# Fitting a nanobody to a DUF1878 protein

One residue in this site has no side chain to offer: a glycine, set in a helix between an alanine and a methionine. It belongs to a DUF1878 family protein from Halobacillus yeomjeoni, the target for a 118-residue nanobody. All structures and binding effects here were computed, and none is an experimental finding.

Target sequence, possibly a single domain: MKKYPFKKLVIENGITEEEYHHTMQLLENLDSTYQKEIEDGLLHHETLLIHFAGMLPYKLPVQQTISALEREGYFPDLMKKLKELSEE

Starting nanobody: QVQLQESGGGLVQAGGSLRLSCAASGTGFSIDGAGWYRQAPGKEREFVATISINGITFYADSVKGRFTISRDNAKNTVYLQMNSLKPEDTAVYYCAVFKLSEGLTDYWGQGTQVTVSS

The predicted pose of the binder on its target:
């Protein structure tokens, strides 16, 4: 319910600074990949979710993390796509 | 329902190679994605490699150029080829497989020990 639901998840799950940095690097890499896939005309982006789930620190729940990142405005296009993929 | 059997771990000299396997069994199960993770004593579990259903791979910087993840869909098996092993690669290695159906489901193996002696 707070303005910072991802910050709350980080604190609640005891995410270290290294894990946080890793997560942000993962998101930057996936966002760059997503933009390139759109530019190349790809219509199917399911691998983004697979890599997100496979590389997210295990302490962070996948669906809750997507929702929290979207609500905080991190990488909004990427998070909308990941949310769509995780719900289907 | 889905069971993962990891194999291929063991003791190896620095500079050597090992190939880990992770076979998924279960009725009608197919792998949408997979990954390898490792946990050394006193450290947190860390990402090693992941492979998507389309064969796209990602690696941790610490293993790039030395480790190769691959998959054999006919055998429902994921592999990690580990070359140029170093003592710091010593850890329990875990296989994870991912299924994308009604959302994301992950399955984890029990782990296999890899020990690299100097």

Numbering runs sequentially along each chain, without an antibody scheme. At the start, the nanobody's framework residue Tyr37 hydrogen-bonded to the backbone of that glycine, target Gly54. CDR2 lay against target Thr47, His51 and Met55, while CDR3 covered a largely nonpolar patch including Leu49, Ile50, Ala53 and Val62. Each trial made substitutions in the parent sequence, the best nanobody up to that point.

## Trial 1: Phe98Trp

Applied to the parent sequence, Phe98Trp was predicted to disfavor binding. Phe98, in CDR3, had rested on target Ile50 and Gly54, and the variant could not be placed reliably. The larger indole may have been too bulky so close to the helix.

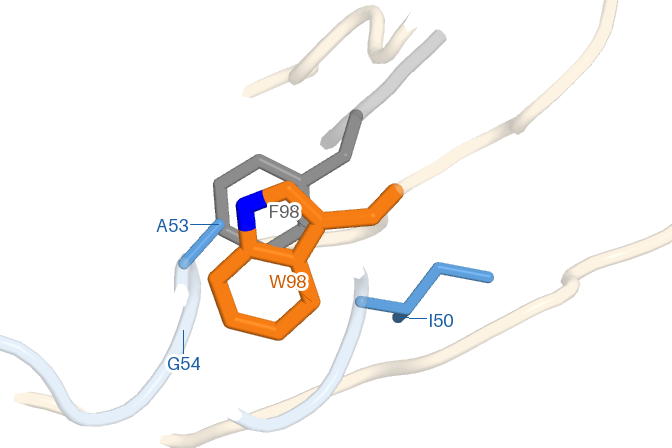
Phe98Trp near target Ile50, Ala53 and Gly54, with the old side chain gray, the new one orange and target residues blue. Here and below, any dashes link polar atoms that lie close in one sampled model; the text counts only contacts that most of the models share.

## Trial 2: Thr57Arg

Thr57Arg seemed to hurt predicted binding. This CDR2 threonine only grazed target His51, and the long, charged arginine left no dependable model of the complex. So slight a contact does not explain the result.

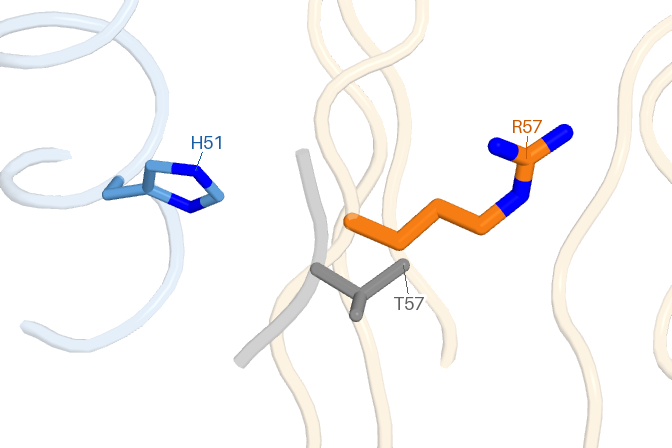
Thr57Arg beside target His51.

## Trial 3: Phe58Trp and Phe98Leu

Modelling placed Phe58Trp with Phe98Leu below the parent sequence. Phe58, in CDR2, had lain against target His51 and Met55, and Phe98 against Ile50 and Gly54. With one side chain enlarged and the other trimmed, no convincing pose emerged, and neither could be blamed alone.

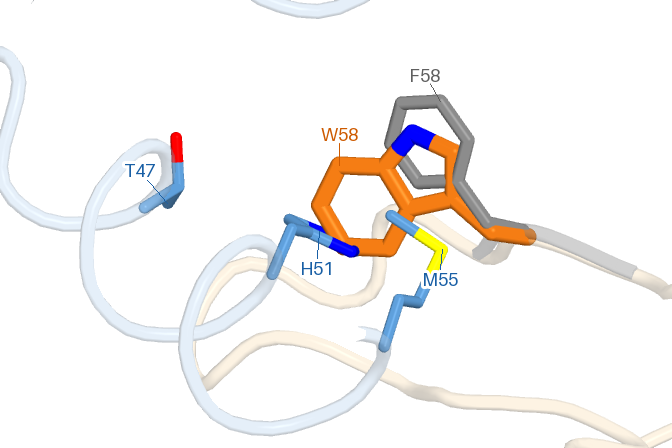
Phe58Trp, laid onto the parent's pose, with target Thr47, His51 and Met55.

## Trial 4: Gly103Tyr and Asp106Ile

Gly103Tyr with Asp106Ile likely favored complex formation in the model, and both CDR3 substitutions were carried forward. Gly103 had brushed target Ser86, whereas Tyr103 brushed Gln63. Asp106 had no steady partner, but Ile106 settled on target Ala53. A hydrocarbon plausibly suits that methyl group better than a carboxylate, though the two substitutions were not separated.

The pose also shifted. Nanobody Tyr37 moved its hydrogen bond from the backbone of target Gly54 to that of Ile50 and gained contact with Met55, while nanobody Arg45 took over at Gly54. Nanobody Glu44 lost its salt bridge to target Lys59, and nanobody Ser52 left target Thr47.

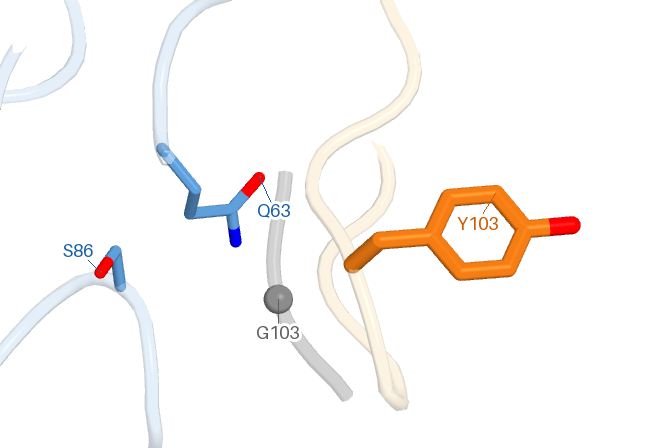
Gly103Tyr with target Gln63 and Ser86.

## Trial 5: Ser30Pro and Ile106Leu

Together, Ser30Pro and Ile106Leu disfavored binding in the prediction. CDR1 position 30 made no lasting target contact either way, and Leu106 still met target Ala53. Nanobody Asn54 gained a hydrogen bond to target Glu46, but Phe98 lost target Ala53 and nanobody Leu104 lost its backbone hydrogen bond to target Gln63. Leucine's different branching may have unsettled CDR3, although the proline could also have contributed.

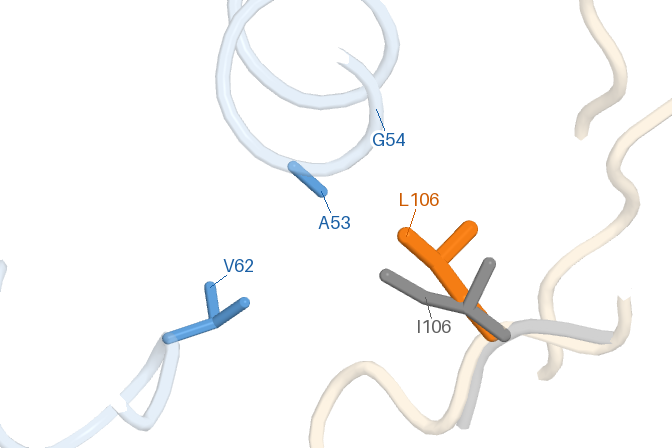
Ile106Leu with target Ala53, Gly54 and Val62.

## Trial 6: Ile106Phe

Ile106Phe appeared to weaken predicted binding. The ring reached target Gly54 as well as Ala53, yet the same two contacts disappeared: nanobody Phe98 with target Ala53, and the Leu104 backbone with target Gln63. The repeat suggests that isoleucine's shape helped its CDR3 neighbors sit against the target.

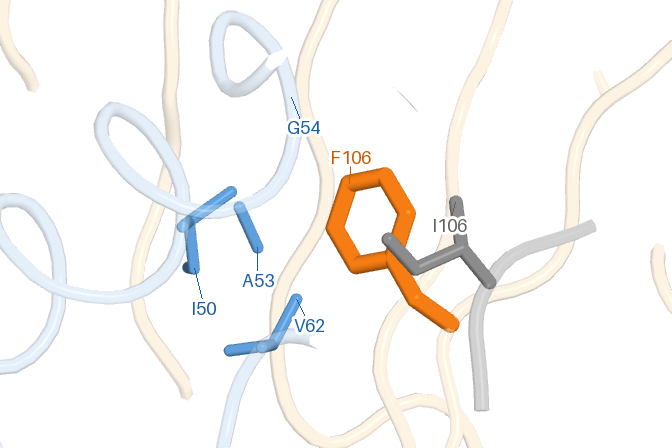
Ile106Phe with target Ile50, Ala53, Gly54 and Val62.

## Trial 7: Phe58Leu and Phe98Leu

Phe58Leu with Phe98Leu came out below the parent sequence in the calculation. Leu58 kept the contacts with target Thr33 and Thr47 that Phe58 had in the shifted pose. Leu98 held target Ile50 but let go of Ala53, and nanobody Leu100 came off target Ser86. Looser CDR3 packing may have been the cost, but it could not be assigned to one substitution.

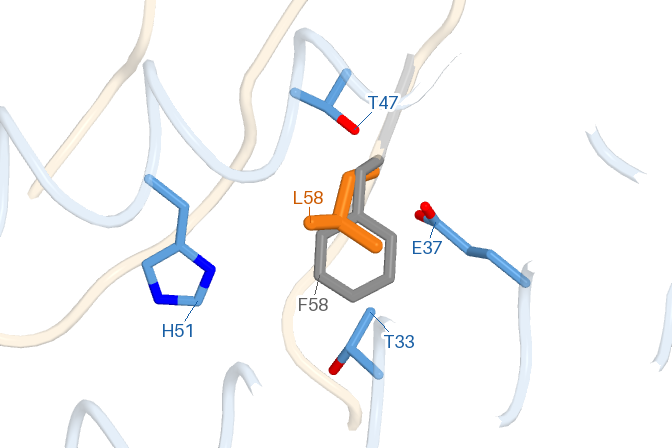
Phe58Leu with target Thr33, Glu37, Thr47 and His51.

## Trial 8: Leu100Tyr

Leu100Tyr was predicted to disfavor complex formation strongly. Leu100, in CDR3, had leaned on Ser86 and Glu88 at the target's C-terminus, and the tyrosine variant found no reliable pose. A long, rigid aromatic side chain probably did not fit there.

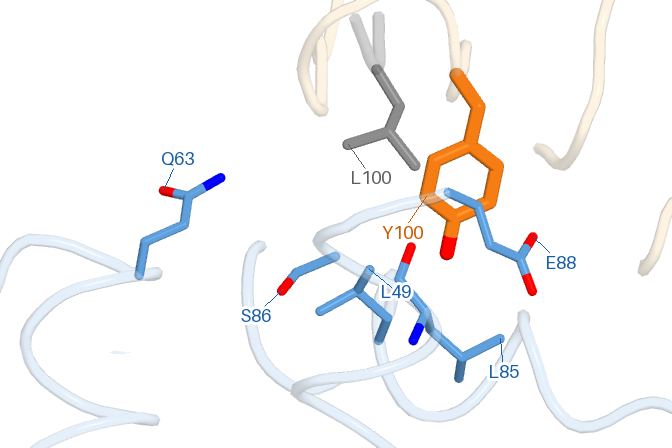
Leu100Tyr with target Leu49, Gln63, Leu85, Ser86 and Glu88.

## Trial 9: Ile51Phe

Applied to the parent sequence, Ile51Phe worked against modelled binding. This CDR2 position stayed marginal, brushing target Ile50 before and both Thr47 and Ile50 afterward. Nanobody Asn54 gained hydrogen bonds to target His44 and Glu46, but nanobody Thr50 lost target Thr47, and the Leu104 bond to target Gln63 broke again. The ring seems to have acted indirectly, by displacing other residues.

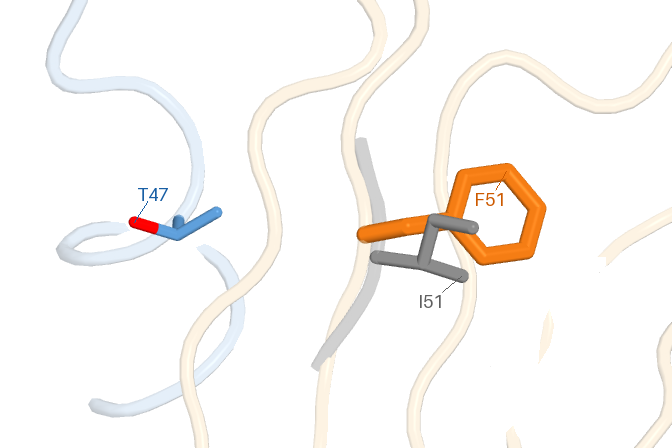
Ile51Phe near target Thr47.

## Trial 10: Thr50Arg and Phe98Trp

Thr50Arg with Phe98Trp seemed to hurt predicted binding badly. Thr50, in CDR2, had fitted against target Thr47 and Ile50, and Phe98 against Ile50 and Ala53. Enlarging both left no credible pose, perhaps by crowding the helix. Tryptophan had already fared poorly alone, so arginine's share was unclear.

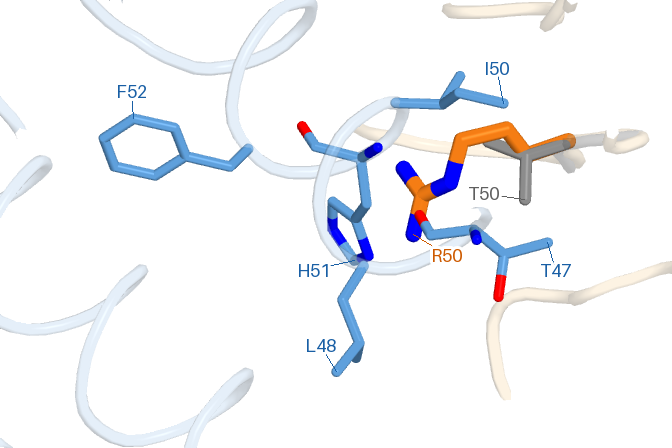
Thr50Arg, laid onto the parent's pose, with target Thr47, Ile50 and His51.

## Trial 11: Ala34Asn and Leu100Gln

The model ranked Ala34Asn with Leu100Gln beneath the parent sequence. CDR1 position 34 only skimmed target Ile50 in either form. Gln100 stayed against target Ser86 and hydrogen-bonded to its backbone, but no longer covered Glu88. The bond may not have repaid the cost of taking polar groups out of water, and either new amide could have been responsible.

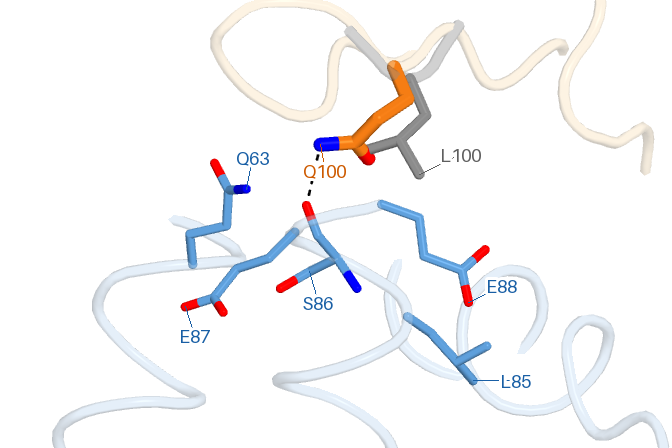
Leu100Gln with target Gln63, Ser86 and Glu88.

## Trial 12: Leu104Tyr and Ile106Phe

Leu104Tyr with Ile106Phe likely disfavored complex formation, by a wide computed margin. Leu104 had nestled against target Val62 while its backbone bonded to Gln63, and Ile106 had covered Ala53. With two aromatic rings, no trustworthy pose remained. Phe106 alone had kept a pose, so the tyrosine probably added to the crowding.

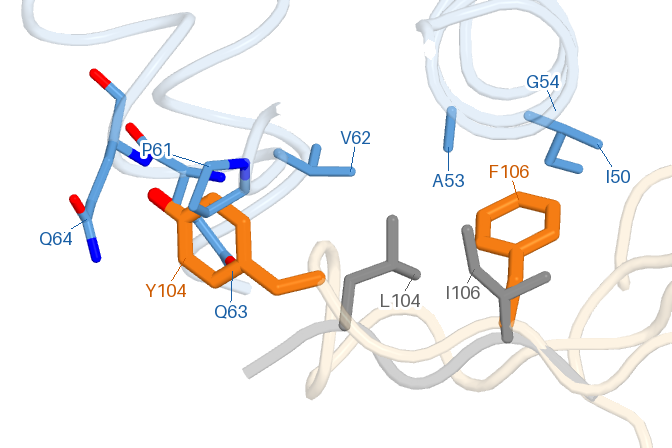
Leu104Tyr and Ile106Phe, laid onto the parent's pose, with target Ala53, Gly54, Val62 and Gln63.

## Trial 13: Glu102Gly

Applied to the parent sequence, Glu102Gly favored predicted binding and was kept. Glu102, in CDR3, had only grazed target Gln63, and glycine lightly touched Gln63, Ser86 and Glu88. Such faint contacts explain little. Removing a negative charge near the target's acidic C-terminus may have helped, as may glycine's backbone freedom.

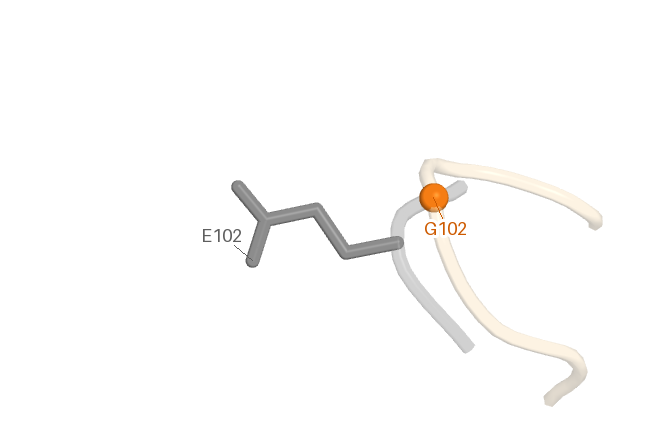
Glu102Gly, with no target residue close enough to be drawn.

## Trial 14: Ile106Asn

Ile106Asn appeared to damage predicted binding severely. Isoleucine had sat firmly on target Ala53, which asparagine scarcely reached. A new backbone hydrogen bond between nanobody Gly102 and target Glu88 did not compensate. This position apparently needed a nonpolar side chain, and, judging from leucine and phenylalanine, one of a particular shape.

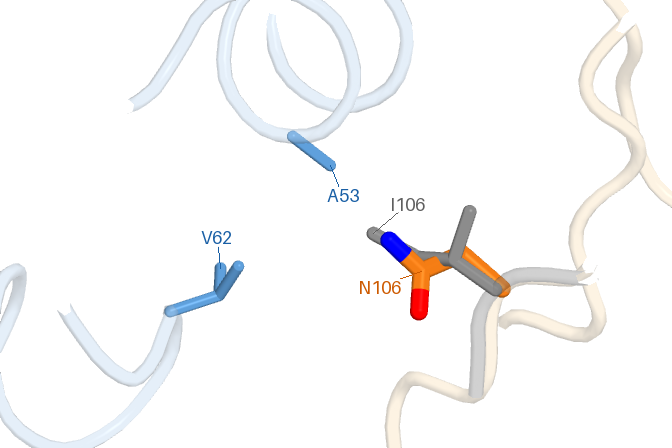
Ile106Asn with target Ala53 and Val62.

## Trial 15: Phe98Leu and Leu100Val

Modelling placed Phe98Leu with Leu100Val above the parent sequence, and both were retained. Leu98 kept target Ile50 and Ala53 and added Leu49, while Val100 kept Ser86 and gave up Glu88. Two smaller aliphatic side chains may have let CDR3 settle more snugly. Leu98 had appeared in two unfavorable pairs, so its value may depend on its neighbors, or valine may have supplied the gain.

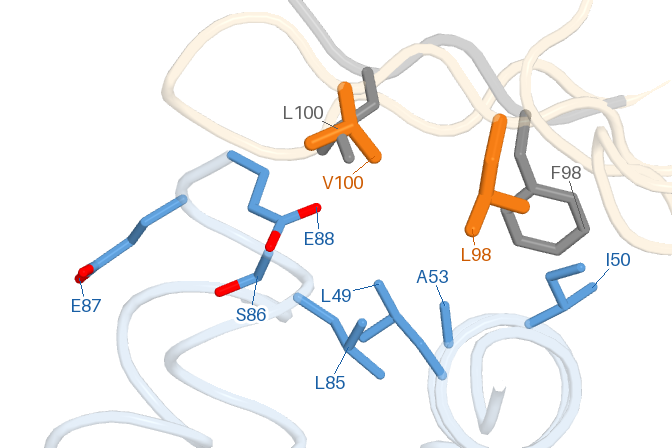
Phe98Leu and Leu100Val with target Leu49, Ile50, Ala53, Ser86 and Glu88.

## Trial 16: Phe58Ser

Phe58Ser likely favored complex formation in the model, and it was kept. Phe58 had touched target Thr33 and Thr47, whereas serine touched only Thr47. Losing a contact does not itself explain the gain. A small hydroxyl may suit these threonines better than a bulky side chain, consistent with the earlier pairs containing Trp58 or Leu58.

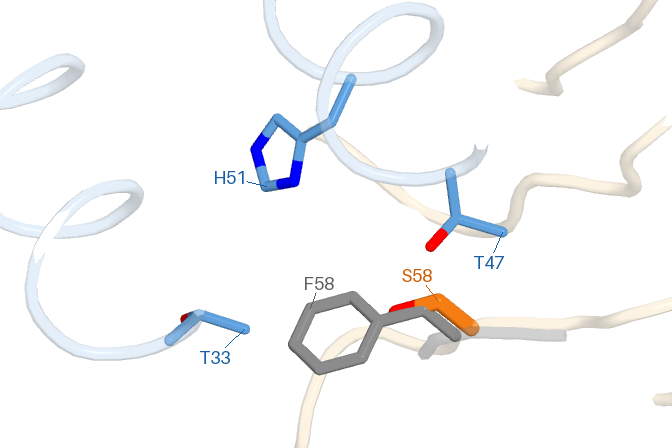
Phe58Ser with target Thr33, Thr47 and His51.

## What this target wants from a binder

The best design combined Phe58Ser, Phe98Leu, Leu100Val, Glu102Gly, Gly103Tyr and Asp106Ile. Its predicted binding was far better than the starting nanobody's, with a confidently modelled interface.

Final nanobody: QVQLQESGGGLVQAGGSLRLSCAASGTGFSIDGAGWYRQAPGKEREFVATISINGITSYADSVKGRFTISRDNAKNTVYLQMNSLKPEDTAVYYCAVLKVSGYLTIYWGQGTQVTVSS

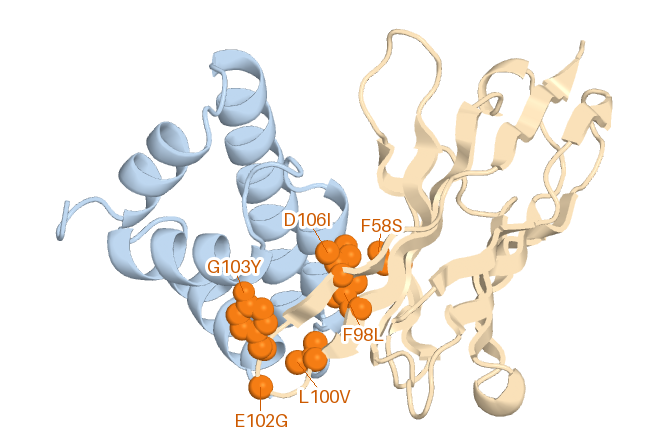
The final complex, with the target pale blue, the nanobody pale orange and side chains that differ from the start as orange spheres.

The predictions favor aliphatic CDR3 side chains on the target's nonpolar patch: Leu98 on Ile50 and Ala53, Ile106 on Ala53, and Leu104 on Leu49 and Val62, with its backbone bonded to Gln63. Toward the target's C-terminus, they favor a compact Val100 on Ser86 and a Gly102 whose backbone bonds to Glu88, with Tyr103 resting on target Gln63. In CDR2, they favor small residues, Thr50 and Ser58, against target Thr47.

The framework, never varied, carried the rest. Tyr37 and Arg45 hydrogen-bonded to the target backbone at Ile50, Gly54 and Leu56, Phe47 covered target His51 and Met55, and Trp108 lay over target Gly54. Nanobody Glu44 remained near target Glu18, a possible repulsion left untested.

The predictions argue against added bulk at nanobody positions 51, 98, 100 and 106, against arginine at 57 and, less certainly, against larger residues at 50 and 104. They also disfavor a polar residue at 106 and glutamate at 102. Several weaker predicted binders gained hydrogen bonds, so an extra bond was no reason to give up a well-fitted CDR3.